A nanobody against the Francisella pilus assembly protein PilP

The target is PilP, a pilus assembly protein from Francisella.

Target sequence, possibly one domain of the protein: MNTKPTSLQQYPLSSFKFKGTVSQNNQIWGVVEKSMETKPIYVKEGELIGQNYGKVESITKEGIVVDEWKKDDQKRVWQKAQVVIH

Starting nanobody, numbered sequentially along the chain: EVQLVESGGGLVQPGGSLRLSCAASGYGLDNYVLGWYRQAPGKGREFVAAIFSGGGTFYADSVKGRFTISRDNSKNTVYLQMNSLRAEDTAVYYCAAELIRDPDIEYWGQGTQVTVSS

Folding the sequences together gives this model.
Amino acid sequence: MNTKPTSLQQYPLSSFKFKGTVSQNNQIWGVVEKSMETKPIYVKEGELIGQNYGKVESITKEGIVVDEWKKDDQKRVWQKAQVVIH
Amino acid sequence: EVQLVESGGGLVQPGGSLRLSCAASGYGLDNYVLGWYRQAPGKGREFVAAIFSGGGTFYADSVKGRFTISRDNSKNTVYLQMNSLRAEDTAVYYCAAELIRDPDIEYWGQGTQVTVSS
């Protein structure tokens, strides 16, 4: 068994700290660290992250904007909310 | 599938410079972020610098402005130029290759000792 097959989705967004960006081949990558670890994790626009169906919307020098989806209690409507990893 | 061989470590005085090399071989190297980690005695392994196949770089805050990572595509070799060395830079330095799409897939070199001593 792989120890962390989808590690980005196994943790809440609040457990990630934004560390900066890297530009490569006309693509911007966000750099994050999970708490207590210094190993950088590289994320790109469109990537899934967090425990609430989060998807990276945009990456800037100030942080990573993530669109999350949540169900209401009736489970008929998904609502989009934005969270920023900074 | 990826093999990494470090060289260039040694003993250097504070304020000095040293250049580490990492010869990389294997299939699909362009899919890996290549980089350097270090481990001081009694400490965990910590990130130093990384370079993407297209040349993008990222540095730990503790080495920014002093260390430069670079890549020679003709030799599949990654370098770490270390300037203004300090005693706290003393460590075994490891080259690493981490698969971009699955960073849990990683390869490591054997390590090269860097000792900064007055």

All structures and binding changes described here are computed predictions, not measurements.

The predicted binding outcome for G56I, compared with the starting nanobody, is a large loss. G56, in the binder's CDR2 loop, lies lightly against target residues V22, S23 and Q24, and with isoleucine there the complex cannot be modelled reliably. A branched side chain may not fit where the loop runs so close to the target.

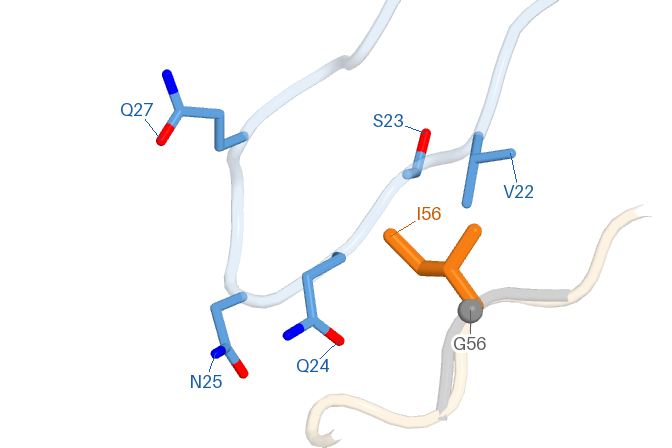
G56I overlaid on the parent's pose near target V22, S23 and Q24, with the old side chain gray, the new one orange and target residues blue. Here and below, any dashes link polar atoms that lie close in one sampled model; the description keeps to bonds found in a majority of the models.

When F52I is introduced into the parent sequence, predicted binding declines sharply. The CDR2 residue F52 rests against target V22, Q24, W29 and Y42, a largely hydrophobic and aromatic patch. The variant has no dependable binding pose. Isoleucine is hydrophobic too, so the ring's size and flat shape probably matter.

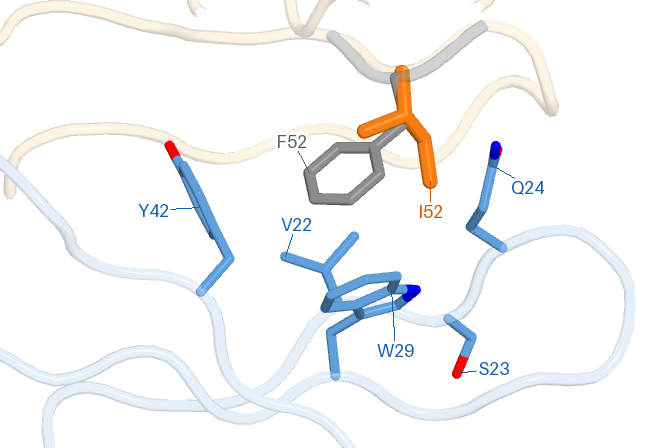
F52I overlaid on the parent's pose, with target V22, Q24, W29 and Y42.

F52S against the parent sequence gives the parent a large predicted advantage. Small, polar serine offers little to replace the ring's contacts with target V22, Q24, W29 and Y42, and again the binder's placement becomes uncertain.

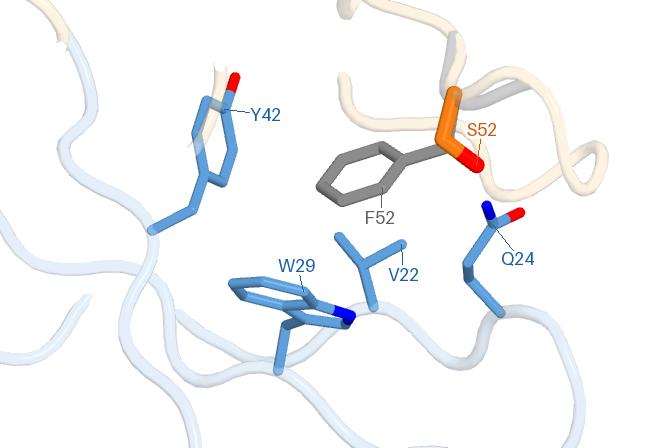
F52S overlaid on the parent's pose, with target V22, Q24, W29 and Y42.

For E106P, the predicted outcome relative to the parent is a loss. E106, in the binder's CDR3, forms a salt bridge with target K39, whereas the variant yields no trustworthy pose. Proline both removes the charge and constrains the backbone, and either effect could be responsible.

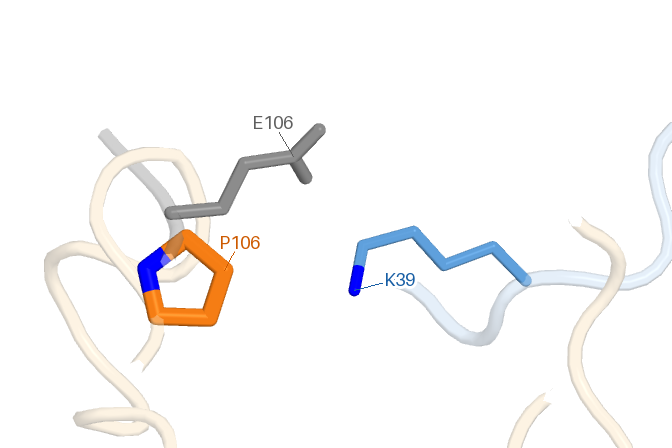
E106P shown with target K39.

With R101G introduced, predicted binding improves. R101 in CDR3 makes no consistent contact with the target, and the glycine only grazes target E47. That contact hardly explains the gain, though losing a bulky side chain may let the loop settle more comfortably. This variant becomes the parent sequence.

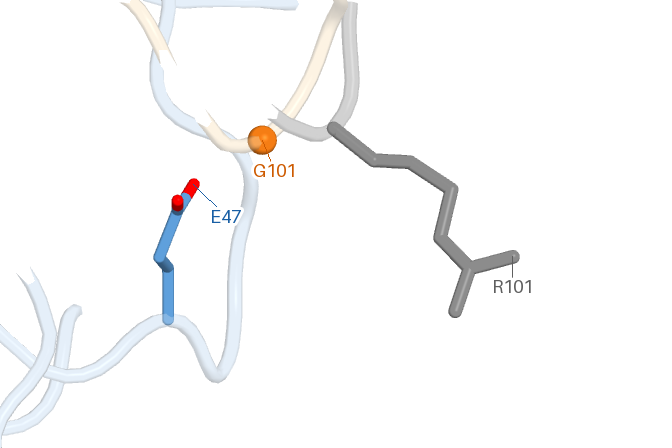
R101G shown with target E47.

G54E together with I100V, set against the new parent, leaves the parent far ahead in predicted binding. In the parent, the backbone of G54 in CDR2 hydrogen-bonds to target Q24, and I100 in CDR3 leans on target W29. The variant cannot be placed with confidence, and this comparison alone cannot tell us which mutation is responsible.

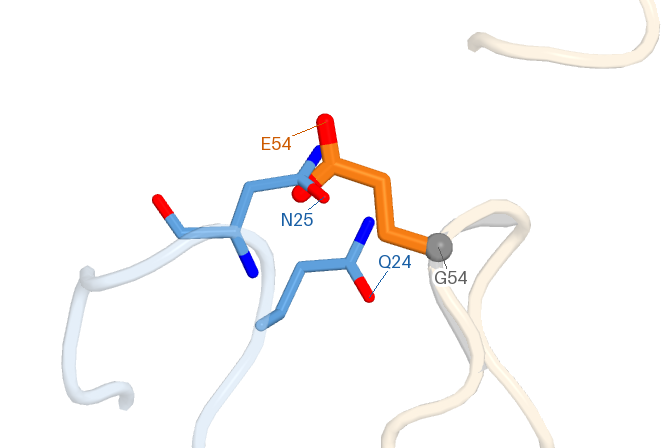
G54E overlaid on the parent's pose, with target Q24 and N25.

The predicted result of pairing A50L with F52W is a large loss. A50 in CDR2 just reaches target Y42, which F52 also contacts along with V22, Q24 and W29. No reliable pose emerges. Enlarging both residues may overfill the space around Y42, although their separate effects are unknown.

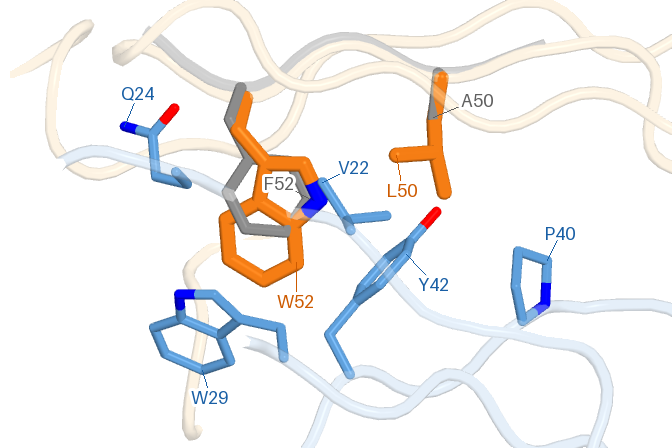
A50L and F52W overlaid on the parent's pose, with target V22, Q24, W29, P40 and Y42.

When E98T is introduced, predicted binding holds about steady. E98 in CDR3 lies against target K39 and forms a salt bridge with it. Threonine keeps only a faint contact, while the binder's P103 gains one with target L8. The salt bridge therefore seems dispensable, or its loss is offset. The parent is retained.

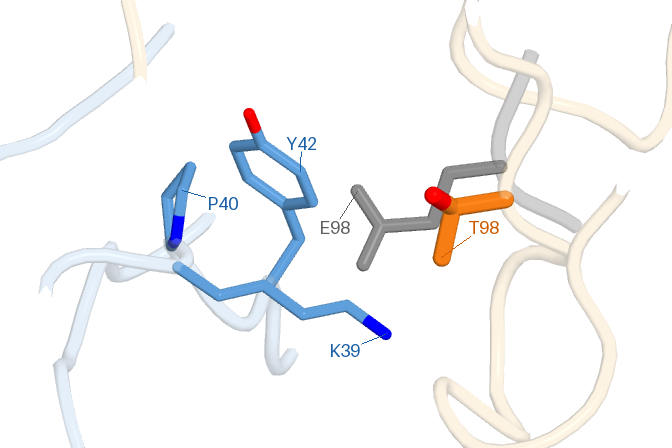
E98T shown with target K39, P40 and Y42.

F52I plus F58W versus the parent is predicted to favor the parent by a wide margin. F58 in CDR2 covers target K19, V22 and V31, next to the patch held by F52, and the variant has no well-defined pose. F52I was already damaging alone, so we learn only that tryptophan at 58 does not rescue it.

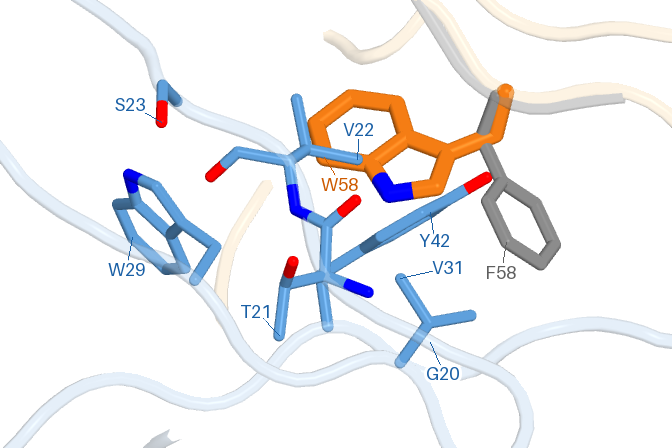
F58W overlaid on the parent's pose, with target residues including V22, W29, V31 and Y42.

The predicted outcome for I100L is a loss. Isoleucine contacts target W29, and leucine reaches both W29 and Y42, so touching more of the target is no guarantee of improvement. The contacts do not explain the decline. One possibility is that the loop prefers a side chain that branches next to the backbone, as isoleucine does.

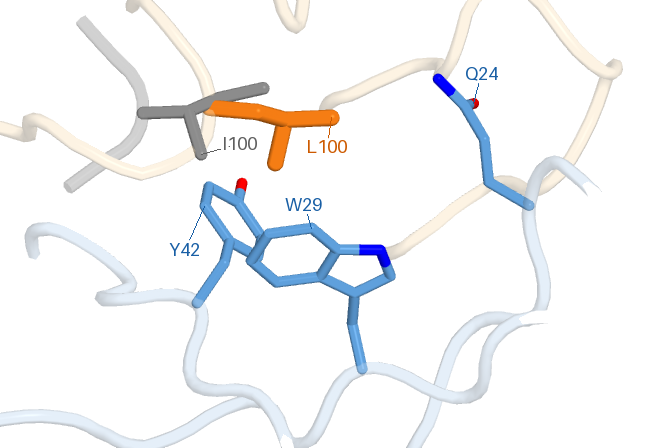
I100L shown with target Q24, W29 and Y42.

Introducing G54Y makes predicted binding decline steeply. The parent's G54 hydrogen-bonds to target Q24 through its backbone, but the tyrosine variant has no convincing pose. Glycine permits backbone angles that other residues find costly, so a large ring may distort this turn or crowd the target.

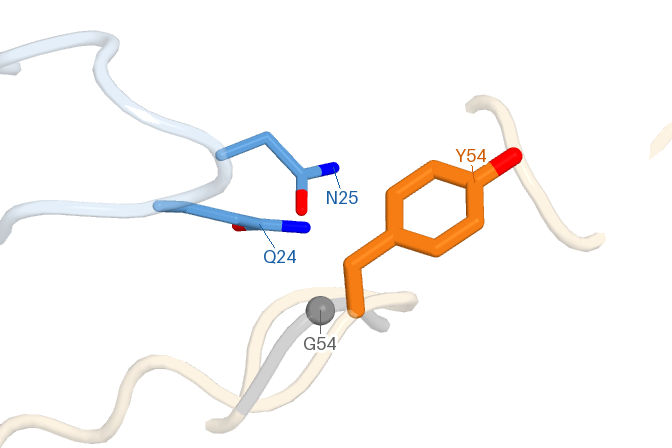
G54Y shown with target Q24 and N25.

G56I, now tested against the parent carrying R101G, again gives the parent a large predicted advantage. In this background the G56 backbone hydrogen-bonds to target Q24, and with isoleucine the pose is once more unresolved. The change in CDR3 has evidently not made this part of CDR2 more accommodating.

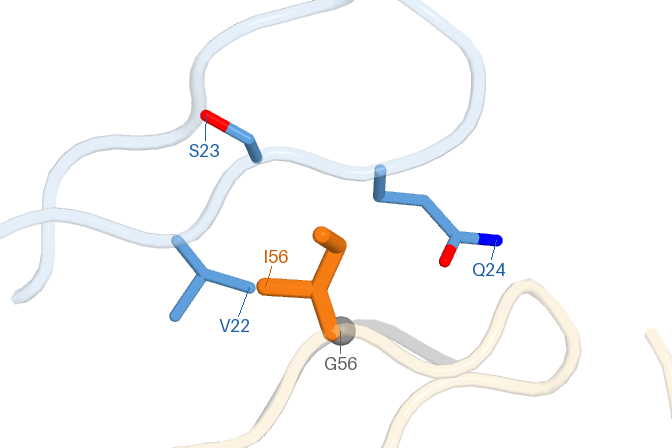
G56I overlaid on the parent's pose, with target V22, S23 and Q24.

For T57S, the predicted outcome is a wash. Threonine and serine at this CDR2 position both only brush target V22, which suggests that threonine's extra methyl group contributes little. The parent keeps T57.

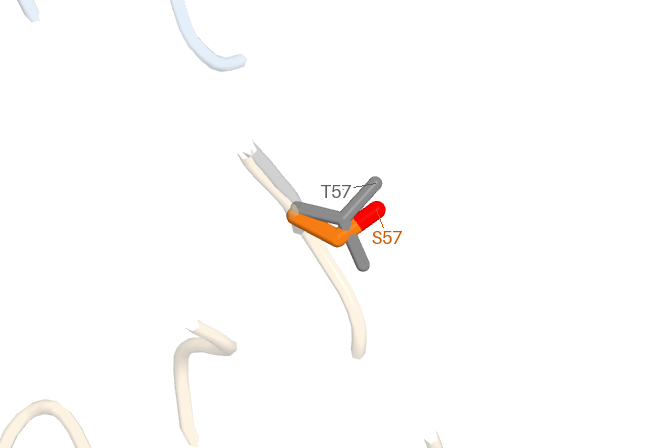
T57S, with no target residue near enough to be drawn.

When G56A is introduced, predicted binding declines. Alanine keeps the backbone hydrogen bond to target Q24, so the contacts alone do not account for the loss. A methyl group costs something and isoleucine costs much more, a pattern consistent with tight space or a backbone shape that suits glycine.

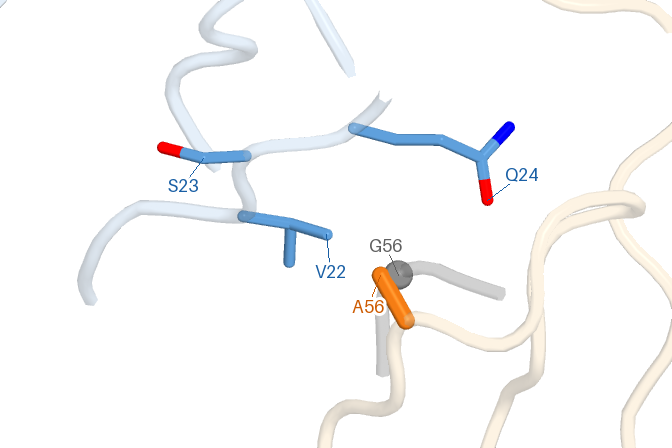
G56A shown with target V22, S23 and Q24.

F58M versus the parent ends in a large predicted advantage to the parent. Phenylalanine spreads across target K19, V22 and V31, while methionine leaves the binding arrangement uncertain. A flexible hydrophobic chain seems a poor substitute for a rigid, flat ring on this surface.

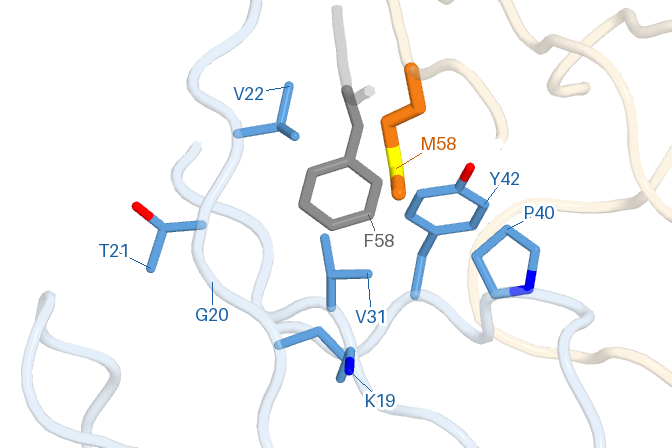
F58M shown with target residues including K19, V22 and V31.

The predicted binding outcome for E98L is a loss. Leucine still lies against target K39 but cannot form the salt bridge, and the binder's P103 again picks up target L8. Threonine gave up the same bridge without a clear penalty, so the likelier problem is a wholly nonpolar side chain beside the lysine's charge.

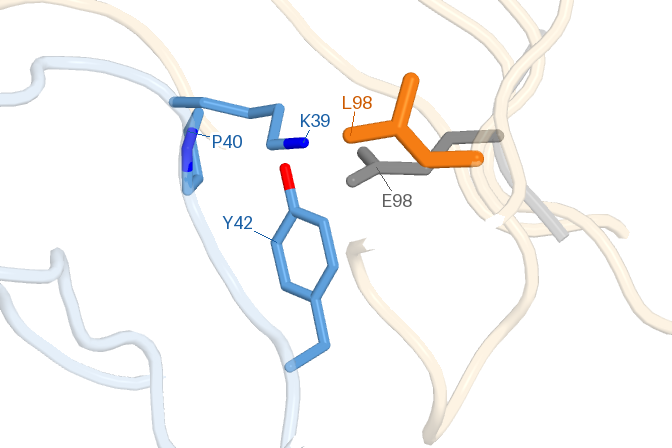
E98L shown with target K39, P40 and Y42.

When G55R and E98Q are introduced together, predicted binding improves. R55 in CDR2 preserves the backbone hydrogen bond that glycine made to target Q24. Q98 trades the salt bridge with K39 for a hydrogen bond to the backbone of target P40 and a contact with Y42. Unlike glutamate, glutamine can donate a hydrogen bond to a backbone carbonyl, which offers a plausible explanation, but neither mutation is tested alone. The binder's P103 also gains target L8, as it did in the other position 98 variants without any benefit showing. Both mutations join the parent sequence.

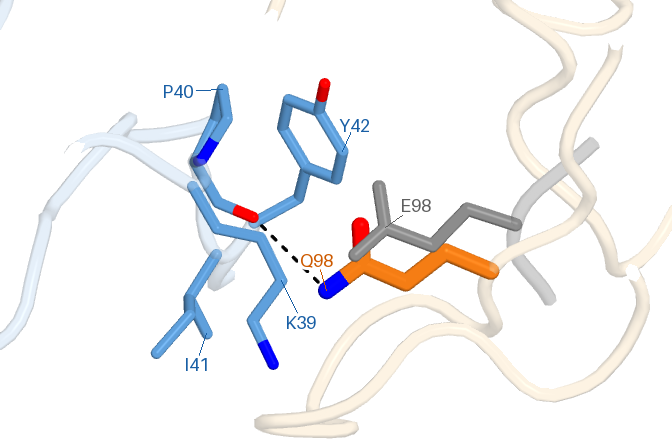
E98Q shown with target K39, P40, I41 and Y42.

G54K against this updated parent gives the predicted advantage to the parent. Lysine keeps the backbone hydrogen bond to target Q24 and adds contacts with Q24 and N25, so the contacts do not reveal the cost. Every variant replacing G54 has lost ground, which suggests that the turn depends on glycine's backbone freedom.

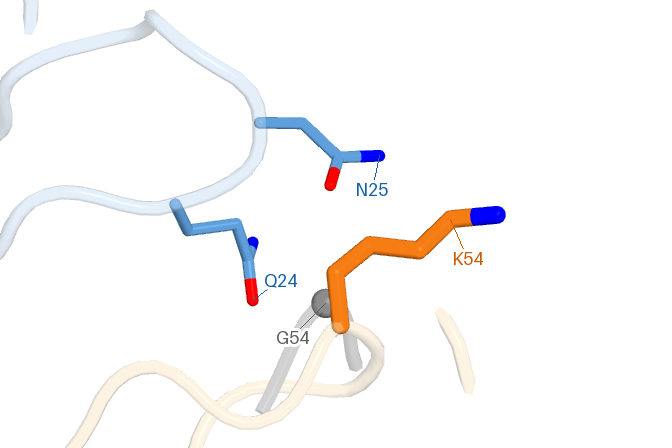
G54K shown with target Q24 and N25.

For I100V on its own, the predicted outcome is a gain. In the current parent, I100 contacts target W29, Y42 and V43. Valine keeps these and adds K44, while the binder's F52 loses its contact with Q24. Valine branches next to the backbone like isoleucine but is smaller, which may let CDR3 sit closer. The result also points to G54E as the likely cause of the earlier paired loss, though the background differed. I100V is carried forward.

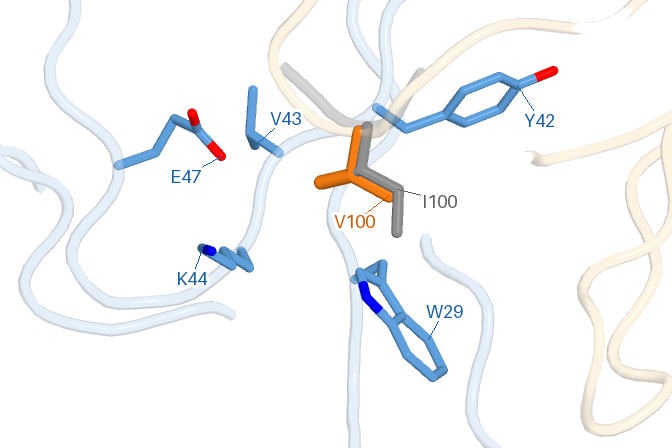
I100V shown with target W29, Y42, V43, K44 and E47.

The best design overall carries G55R, E98Q, I100V and R101G. Its predicted binding is far better than that of the starting nanobody, and its interface is modelled with confidence.

Final sequence: EVQLVESGGGLVQPGGSLRLSCAASGYGLDNYVLGWYRQAPGKGREFVAAIFSGRGTFYADSVKGRFTISRDNSKNTVYLQMNSLRAEDTAVYYCAAQLVGDPDIEYWGQGTQVTVSS

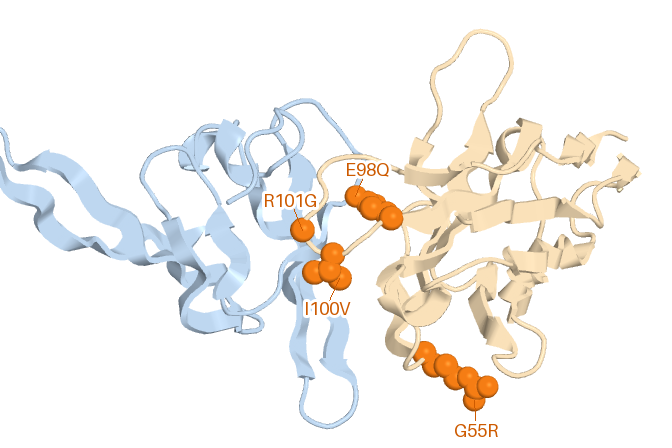
The final complex, with the target pale blue, the binder pale orange and the side chains that differ from the start as orange spheres.

The predictions favor a binder that covers the target's hydrophobic surface with two phenylalanines: F52 against V22, W29 and Y42, and F58 against K19, V22 and V31. The binder's V33 and F47, never varied here, add contacts with target Y42 and P40. Target Q24 is held by the CDR2 backbone, where glycine is preferred at 54 and 56, arginine is accommodated at 55, and serine does about as well as threonine at 57.

In CDR3, the predictions favor a polar residue at 98, with glutamine reaching the target's P40 backbone and Y42. They favor a compact valine at 100 against target W29, Y42, V43 and K44, and glycine at 101, which in the final model forms a backbone-to-backbone hydrogen bond with Y42. The binder's P103 lies against target T6, S7, L8 and Y11 and hydrogen-bonds through its backbone to K39. That lysine also meets the binder's Y37 and now forms its salt bridge with D104.

The changes to avoid, according to these predictions, are replacing either CDR2 phenylalanine, enlarging positions 50 and 52 together, adding side chains at 54 or 56, and placing leucine at 98 or 100 or proline at 106.